A binder for this site on Stage III sporulation protein AA, from Sulfobacillus, had to solve a mixed chemical problem. The surface was assembled from a stretch of helix, short strands and loops, with aromatic and aliphatic side chains lying among charged groups and polar backbone. Covering the greasy parts of such a surface releases water, but any backbone covered along with them needs a new hydrogen-bonding partner.

The target sequence, possibly a single domain of the protein, was: MEPWDFLPRRWKEKVQQLGPKHLANVEEVRFRLDRPVLCYGPNWSKALGDPEHDVLRQQDLDELVSILADHSLYARVEELRHAYLTLPGGHRVGIAGRAVWRDGVLSTMTDITGLNFRRAQDVYGAAQKVLNLFDTTQPIPSLLIAAPPRCGKTTLLRDLARHLSDGGERVAVVDERSELAGFYRGHYGFWLGMHTDVLDAWPKAEGIMAAIRTLGPDWVVVDEIGGPEDLQAVARALQAGVGVLASIHAGSYQQLEAIADPDLKGIRVSALFPAVAVISRRFGPGTVEELWQGHQQVWRLAS

The starting design, a minibinder of 72 residues, was: MKLFRKPTPEQREAAREILEEIPDMTAEELLRLIYEHFVGQMMDPVSVDLDDPESRRRYFRLARRFLRELLR

Co-folded model of the target and the binder:
Amino acid sequence: MEPWDFLPRRWKEKVQQLGPKHLANVEEVRFRLDRPVLCYGPNWSKALGDPEHDVLRQQDLDELVSILADHSLYARVEELRHAYLTLPGGHRVGIAGRAVWRDGVLSTMTDITGLNFRRAQDVYGAAQKVLNLFDTTQPIPSLLIAAPPRCGKTTLLRDLARHLSDGGERVAVVDERSELAGFYRGHYGFWLGMHTDVLDAWPKAEGIMAAIRTLGPDWVVVDEIGGPEDLQAVARALQAGVGVLASIHAGSYQQLEAIADPDLKGIRVSALFPAVAVISRRFGPGTVEELWQGHQQVWRLAS
Amino acid sequence: MKLFRKPTPEQREAAREILEEIPDMTAEELLRLIYEHFVGQMMDPVSVDLDDPESRRRYFRLARRFLRELLR
């Protein structure tokens, strides 16, 4: 099921008219009031229709919002705080609009001016190039995936979690934003392996600690480390002998080493993990640029 | 030159095809093909500077040797 399956027929048809090469690689369909509707892929964008004459009208946007209200709009307070909604199949809709604040929390949005239908892709084997860089006679170490946004960190983490689970490891996935497992109304959109438990919509720090205390995992998998509480929980997991797969926003190992967290008393994030993989979009999402083990670069893609 | 794994039949066929096409490739095209087919079949881990013409020539020499070794 694709994000455009939730669009009115006229927009779905325009997306499908992109041709099979572009359609296979669509990453986003972006609706902006009084602007052309745009599709984005890895290195391209295309307007749906004539960009000088075919612009999104208020009634088109209202129709889209009504469809989303039937599928997702009140799924969770946490989704609203992050200005997105979840669709079946793990897909997301980013929302641009005016926030309504009530009792100290985000209640809903009004005056919506934009919707971003983001395609979630599950790519079996996305981790294979990273896995190929490790010694196959040994278990992989705890691993930090460093990348800028939209480089395929989530797709890579999902396939790594699946790889570990398929190998018989007990895996706990802390899926704060429902991206790794694709949770929607009691169902997960992605297979993560028979030995995997998912803690959906848990804050990362609380979810990591809950998993360690109650699920007996061999591995904890988390999405993007965002702050000191997340990092402290990761450190506790590692100290308890639990493997950790995590990601962080950094475009190089050098950038990663420049990240300072005052709550960790100057301990660098790179010092917590025995291995760091840096990824990019150079040859597509999930391109492995660097592998570091023991603070030594053991592989890099030539540049 | 050090290899970590026995090449698959698919990797051997890719090596033959790449060797045949190398005279018409840029260094970036070769790098992309090496990445696509042979990650984990490491040439020497020392990186290559693709912005330096002499480094590019060395890269082509090392790549030819690596690919031929896969076919041995």
């Amino acid at each position: 099921m694709e994000p455009w399956d939730f669009l009115p027929r006229r927009w779905k048809e325009k997306v499908q008219q992109l041709g099979p090469k572009h359609l296979a690689n669509v990453e986003e369909v972006r609706f902006r009031l009084d602007r052309p509707v745009l599709c984005y892929g890895p290195n391209w964008s295309k307007a749906l229709g004539d960009p000088e004459h075919d612009v999104l009208r208020q009634q088109d946007l209202d129709e889209l919002v009504s469809i989303l209200a039937d599928h997702s709009l009140y799924a969770r307070v946490e989704e609203l705080r992050h200005a997105y909604l979840t669709l079946p199949g793990g897909h997301r809709v980013g929302i641009a609009g005016r926030a309504v604040w009530r009792d100290g929390v985000l209640s809903t949005m009004t005056d919506i001016t934009g919707l971003n239908f983001r395609r979630a892709q599950d790519v079996y084997g996305a981790a294979q190039k990273v896995l190929n860089l490790f010694d196959t006679t040994q278990p992989i170490p705890s691993l930090l995936i460093a990348a800028p946004p939209r480089c395929g960190k989530t797709t890579l983490l999902r396939d790594l979690a699946r790889h570990l689970s398929d190998g018989g490891e007990r895996v706990a996935v802390v899926d704060e934003r429902s991206e790794l497992a694709g949770f929607y109304r009691g169902h997960y959109g992605f297979w993560l392996g028979m030995h995997t438990d998912v803690l959906d919509a848990w804050p990362k720090a609380e979810g990591i600690m809950a998993a360690i205390r109650t699920l007996g995992p061999d591995w904890v998998v988390v999405d993007e480390i965002g702050g000191p509480e997340d990092l402290q929980a990761v450190a506790r997991a590692l100290q308890a002998g639990v493997g950790v797969l995590a990601s962080i926003h950094a475009g190089s190992y050098q950038q990663l080493e420049a990240i300072a967290d005052p709550d960790l008393k100057g301990i660098r994030v790179s010092a917590l993990f025995p291995a760091v993989a840096v990824i990019s979009r150079r040859f597509g999402p999930g391109t492995v640029e660097e592998l570091w083990q023991g603070h030594q670069q053991v592989w890099r893609l030539a540049s | 030159m050090k290899l970590f794994r026995k090449p698959t039949p698919e990797q051997r066929e890719a090596a033959r095809e790449i060797l045949e096409e190398i005279p018409d490739m840029t260094a970036e095209e070769l790098l992309r093909l090496i990445y696509e087919h042979f990650v984990g079949q490491m040439m020497d881990p020392v990186s290559v500077d693709l912005d330096d013409p002499e480094s590019r020539r060395r890269y082509f020499r090392l790549a030819r040797r690596f690919l031929r070794e896969l076919l041995r």

All the structures and outcomes here came from a structural model, and are plausible predictions that no experiment has checked.

At the start, the binder's second helix laid L31 against target F283 and A302, and R32 against F283. From the same helix, Y35 touched target K129, F283, T287 and L301 and hydrogen bonded to the backbone of V288. In the following loop, binder V39 rested on target K129 and L133 while its backbone bonded to N132. Near the binder's N terminus, R5 lay against target N132 and bonded to the backbone of N132 and F134. Each step made one or more swaps in the parent sequence, meaning the best binder up to that point.

The first step was Y35W, and predicted affinity fell. The tyrosine had combined a ring nestled among target side chains with a hydrogen bond to the V288 backbone, whereas the tryptophan variant could not be placed reliably on the target. An indole is larger and has no hydroxyl, so it probably could not reproduce that fit. The starting design remained the parent sequence.

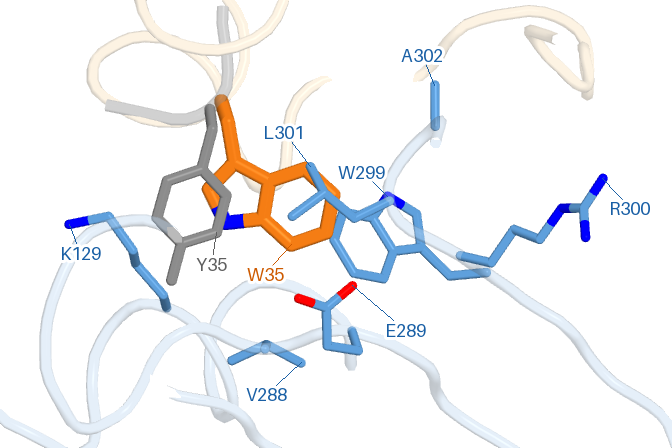
Y35W laid onto the earlier design's pose, with the old side chain gray, the new one orange, and target K129, V288, E289, W299, R300, L301 and A302 blue. In every panel, a dashed line is a polar contact in that particular model; the text goes by what most predictions agree on, which may be fewer bonds.

The next step paired F4R with V46L and was computed to be favorable. Neither of the original loop residues had a steady contact. Binder R4 now hydrogen bonded to the backbone of target L133, L46 grazed target A302, and the neighboring binder P45 settled against target W299. Arginine is a long, flexible donor well suited to backbone carbonyls, though the gain could have come from either swap. Both were carried forward.

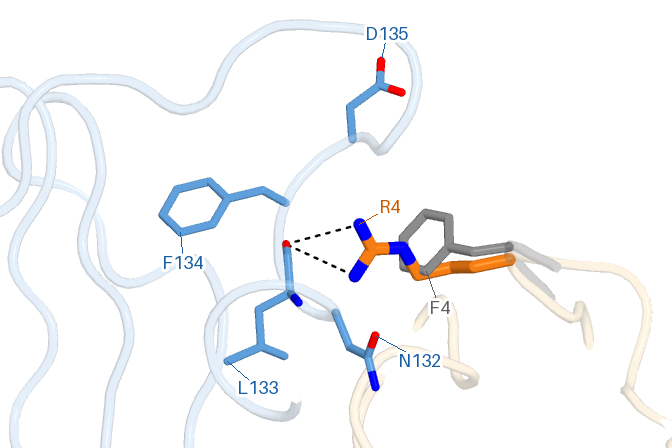
F4R beside target N132, L133, F134 and D135.

With R32K alone, the modelled interaction got stronger. Lysine lay against target F283 as arginine had, and both offer methylene groups and a positive charge to an aromatic ring. The differences appeared elsewhere: binder R4 gained a bond to the target F134 backbone, binder L31 traded target A302 for L301, and binder L50 eased away from target S303. The benefit may have come from a small resettling of the whole binder, since the local contact did not explain it. K32 joined the parent sequence.

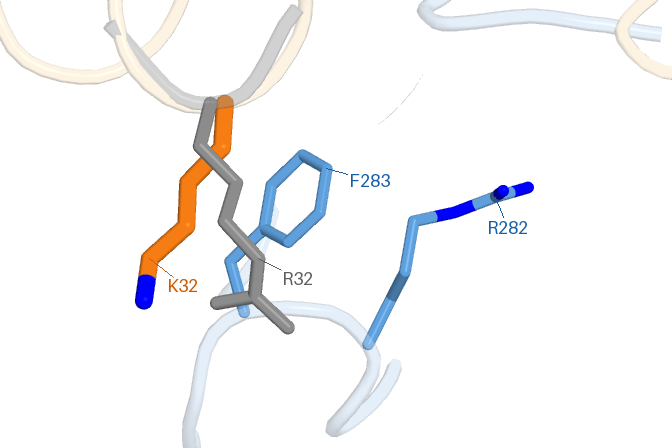
R32K next to target R282 and F283.

R4H and L31V came together, and the result was expected to be a much weaker binder. In the parent sequence, R4 had bonded to the target F134 backbone and L31 had leaned on target F283 and L301; the variant had no dependable binding geometry. Histidine lacks arginine's reach, and valine is shorter than leucine and less comfortable in a helix. Either might have been responsible, and neither was kept.

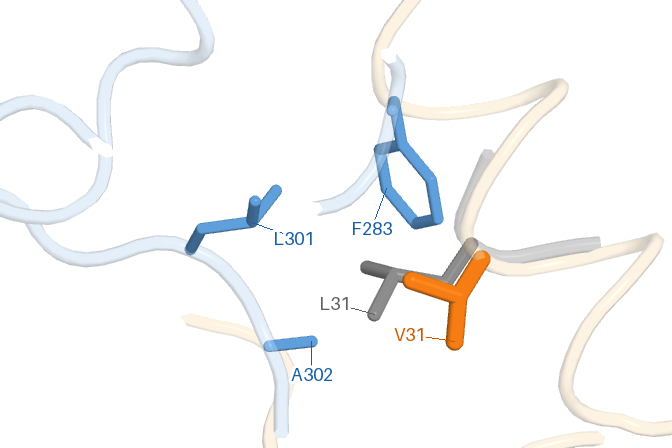
L31V with target F283, L301 and A302.

Y35W was then combined with L50Q, a pairing predicted to be strongly deleterious. By now binder Y35 touched target W299 as well as its original partners, while binder L50 only brushed target R282 and S303. The model could not settle on a complex for the variant. Tryptophan had already been unfavorable alone, which made it the likelier cause, although a polar residue at binder position 50 may have added to the cost. The parent sequence stood.

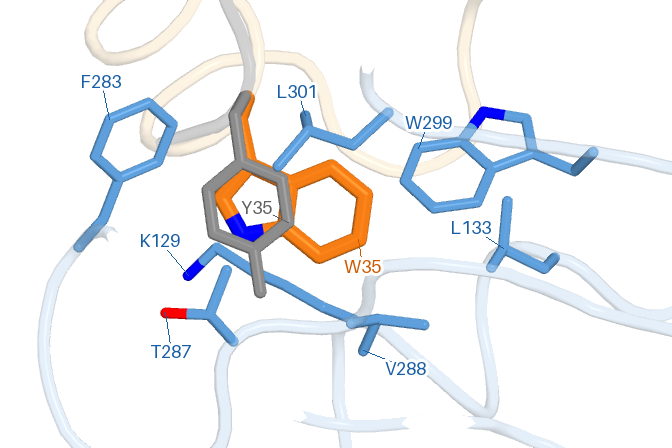
Y35W superimposed on the earlier design's pose, among target K129, L133, F283, T287, V288, W299 and L301.

After R4P and E36V, predicted affinity fell sharply. Binder R4 had supplied its bond to the target F134 backbone, binder E36 had only skimmed target K129, and no trustworthy pose remained once they were replaced. Proline cannot donate a hydrogen bond and restricts the loop, while valine puts a branched, nonpolar group where an acid had been near a lysine. The two effects could not be separated, and both swaps were dropped.

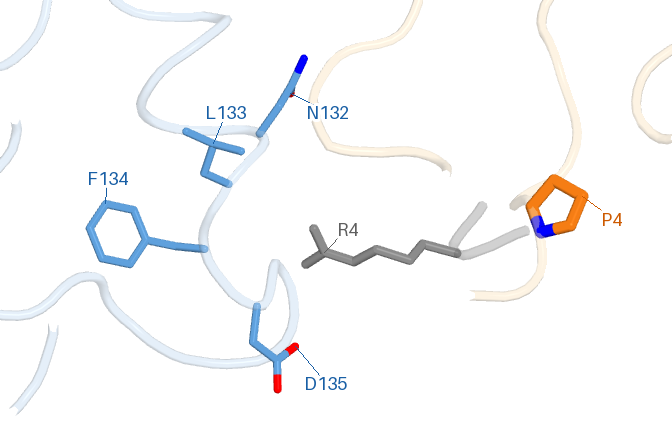
R4P laid onto the earlier design's pose, near target N132, L133, F134 and D135.

The following step, R4Y with E28D, was computed to be highly unfavorable. Binder E28 had made only glancing contact with target F283, and the variant's placement was too uncertain to read new contacts. Tyrosine would be a poor substitute for arginine as a donor to the target F134 backbone, but the starting design had docked with phenylalanine there, so an aromatic ring alone seemed an incomplete explanation. Aspartate, a poorer helix former than glutamate, may also have unsettled the second helix. Neither swap was retained.

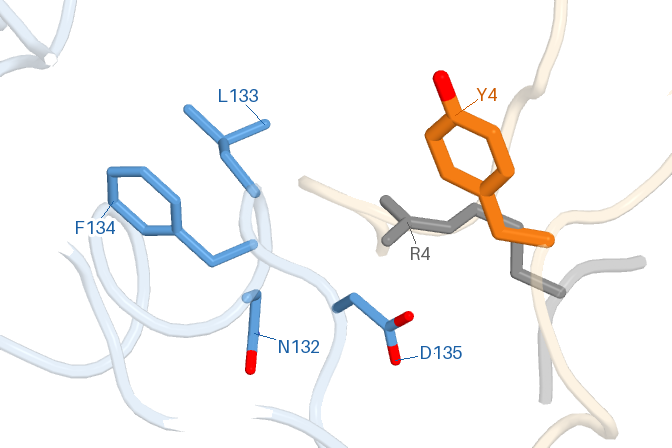
R4Y alongside target N132, L133, F134 and D135.

E20R was tried by itself, and the modelled interaction got weaker. This position, in the binder's first helix, had no steady target contact with either side chain. Farther away, binder L31 regained target A302, while the backbone of binder V48 lost its hydrogen bonding to target S303. Reversing a charge might have altered the binder's internal electrostatics, but no direct contact accounted for the result. Glutamate stayed.

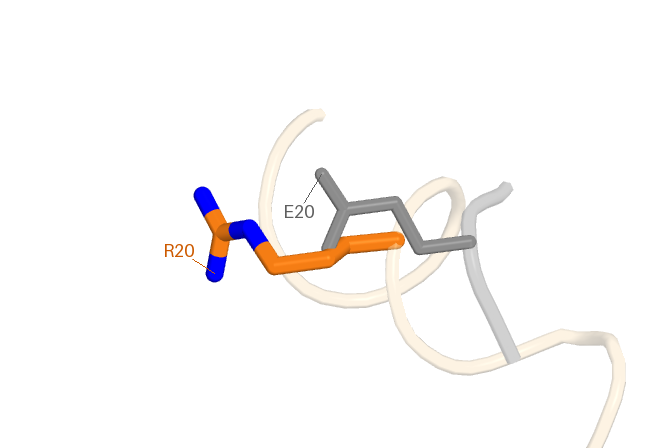
E20R, with no target residue near enough to be drawn.

Swapping in L31M and L46I gave what was expected to be a far weaker binder. Binder L31 had sat against target F283 and L301, and L46 had lightly touched target R300 and L301; afterward there was no convincing docked arrangement. Both swaps preserved hydrophobicity, which suggested that shape mattered at one or both positions. Methionine is longer and more flexible than leucine, and isoleucine branches closer to the backbone. Both leucines were kept.

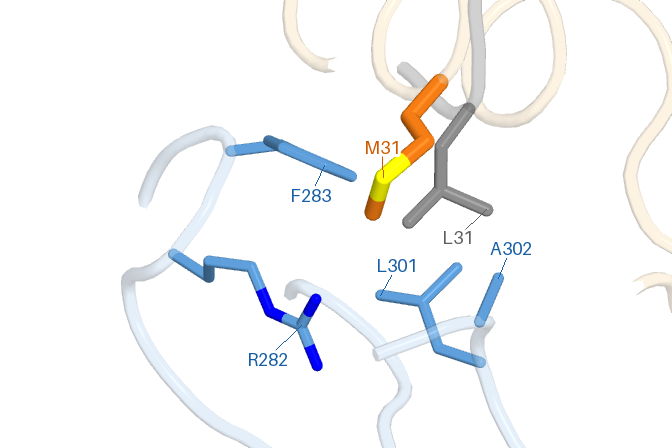
L31M among target R282, F283, L301 and A302.

The single swap G40A was predicted to be severely deleterious. The glycine, in the loop after the binder's second helix, had only just reached target N132 and L133, yet adding a methyl group left the model without a reliable complex. There may have been no room for a side chain, or the loop may have needed backbone angles that glycine adopts most easily, perhaps to position the adjacent V39. The parent sequence was unchanged.

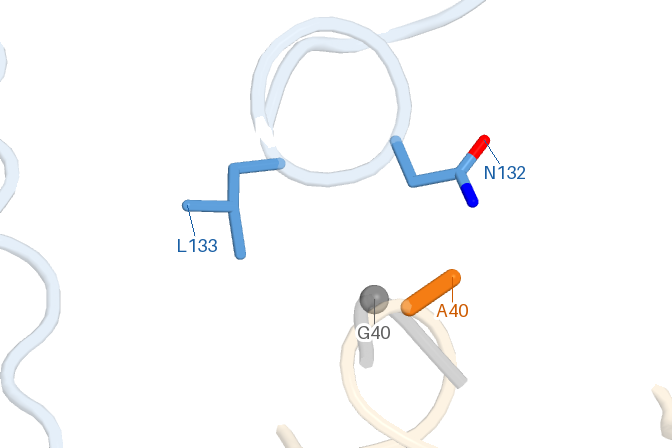
G40A next to target N132 and L133.

Next came L31N with L50Q, and predicted affinity fell steeply. Binder L31 had covered target F283 and L301, whereas L50 was at the fringe near target R282 and S303. No clear pose emerged with the amides in their place. Burying asparagine against nonpolar side chains costs hydration without offering hydrogen bonds in return, a plausible reason, although L50Q was never tested alone. Both swaps were discarded.

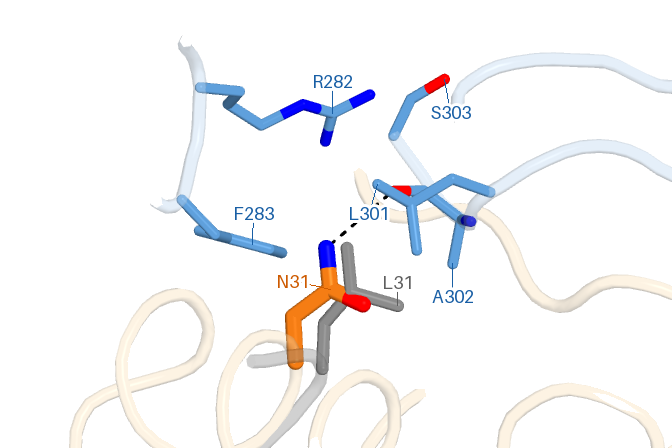
L31N with target R282, F283, L301, A302 and S303.

With D44W and S47D, both in the loop after the second helix, the modelled interaction got much stronger. Binder position 44 had no steady target contact before or after. Binder S47 had hydrogen bonded to target R300, which D47 merely grazed. Around them, however, the contacts shifted: binder M43 took over from P45 against target W299, binder L31 added target A302, and the backbone of binder V39 bonded to target N132. Binder V48 gave up its bonding to target S303, as it had with E20R, so that loss was evidently not decisive in itself.

The swaps may have favored a better-fitting loop conformation, and moving an acid toward target R300 may have helped electrostatically. Neither could be credited separately, and both entered the parent sequence.

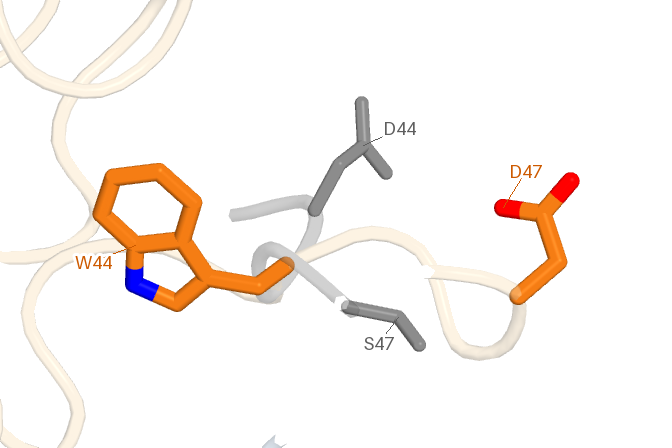
S47D and D44W, with the old binder laid onto the new pose and no target residue close enough to be drawn.

V39P and V48Q, made on this new parent sequence, were computed to be very unfavorable. Binder V39 had rested on target K129 and L133 with its backbone bonded to N132, and binder V48 had rested on target A302 with its backbone bonded to R300. The variant could not be docked with any certainty. Proline removes a backbone NH and constrains the chain, while glutamine replaces a compact nonpolar group with a longer polar one, so either could have disturbed the loop. The valines stayed.

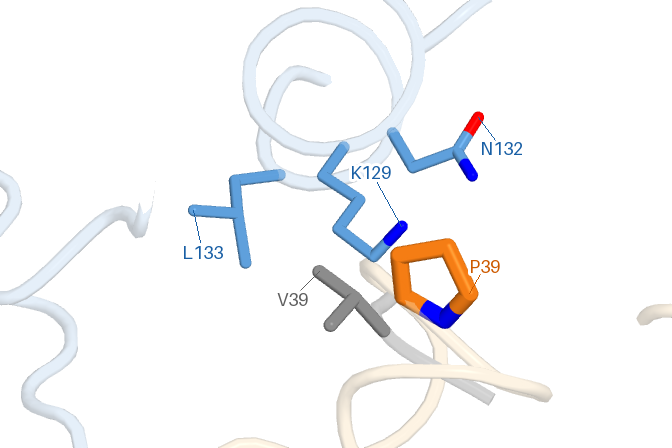
V39P placed on the earlier design's pose, by target K129, N132 and L133.

A variant carrying R5Q and L50F was expected to be a much weaker binder. Binder R5 had bonded to the backbone of target N132 and F134, and L50 now lay against target A302 and S303, with a main-chain bond to the latter. The model gave no credible placement after the swaps. Glutamine is shorter than arginine and uncharged, and phenylalanine may have been too bulky for leucine's place. Their shares of the loss were unresolved, and neither was carried forward.

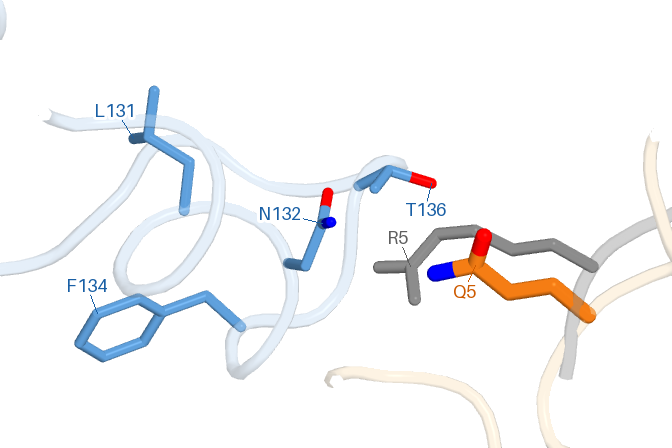
R5Q near target L131, N132, F134 and T136.

For V48H on its own, predicted affinity fell a long way. Valine had made close contact with target A302 and a backbone hydrogen bond to R300, but histidine only brushed R300, A302 and S303. Binder L46 gained contact with target R300, evidently without making up the difference. A small, beta-branched residue favors an extended backbone, and valine probably held this stretch against the target in a way the larger, polar ring could not. V48 was retained.

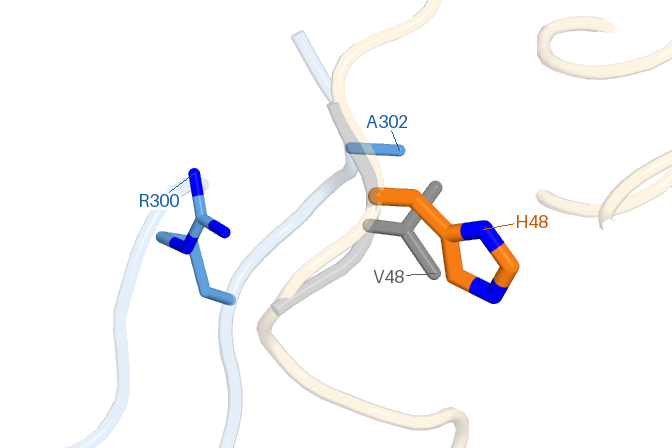
V48H beside target R300 and A302.

L31R together with M43F was predicted to be strongly deleterious. Binder L31 had fitted against target F283, L301 and A302, and M43 against target W299; the variant had no well-defined bound position. Arginine would bring a charge into a nonpolar patch, and a rigid phenyl ring might not follow the tryptophan surface as methionine could. Either was a reasonable cause, and the parent sequence stayed as it was.

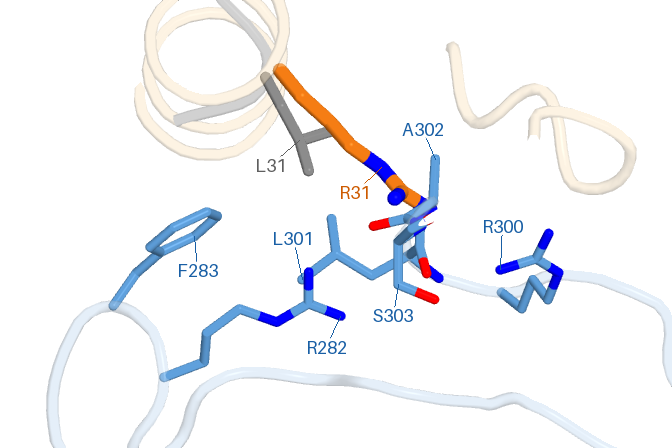
L31R laid onto the earlier design's pose, with target R282, F283, R300, L301, A302 and S303.

The best design overall carried F4R, R32K, D44W, V46L and S47D. Its interface was modelled with confidence, and it was expected to be a much stronger binder than the starting design.

Its sequence was: MKLRRKPTPEQREAAREILEEIPDMTAEELLKLIYEHFVGQMMWPLDVDLDDPESRRRYFRLARRFLRELLR

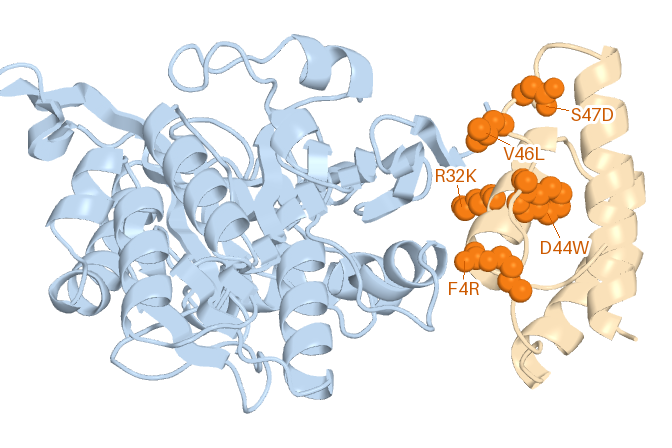
The whole final complex, with the target pale blue, the binder pale orange and the side chains that differ from the start as orange spheres.

Taken together, the predictions favored a binder that covered the target's F283, W299, L301 and A302 with closely fitted side chains. On the binder's second helix, that meant leucine at 31, lysine over arginine at 32, and tyrosine at 35, which also bonded to the target V288 backbone. Arginines at binder positions 4 and 5 supplied donors to the backbone of target N132 and F134. In the binder's long loop, the favored arrangement had V39 against target K129 and L133, glycine at 40, and the nonpolar M43, L46, V48 and L50 along the target's C-terminal stretch, with main-chain hydrogen bonds to R300 and S303. Binder W44 and D47 were favored as a pair, apparently for indirect reasons.

The predictions argued most directly against tryptophan at binder position 35, alanine at 40, histidine at 48 and arginine at 20. With less certainty, because those swaps came in pairs, they also discouraged replacing L31, L50 or the arginines at 4 and 5, and putting proline into the contacting loops. In the model, this target preferred nonpolar side chains of the proper size and shape, carried on a backbone still able to make its hydrogen bonds.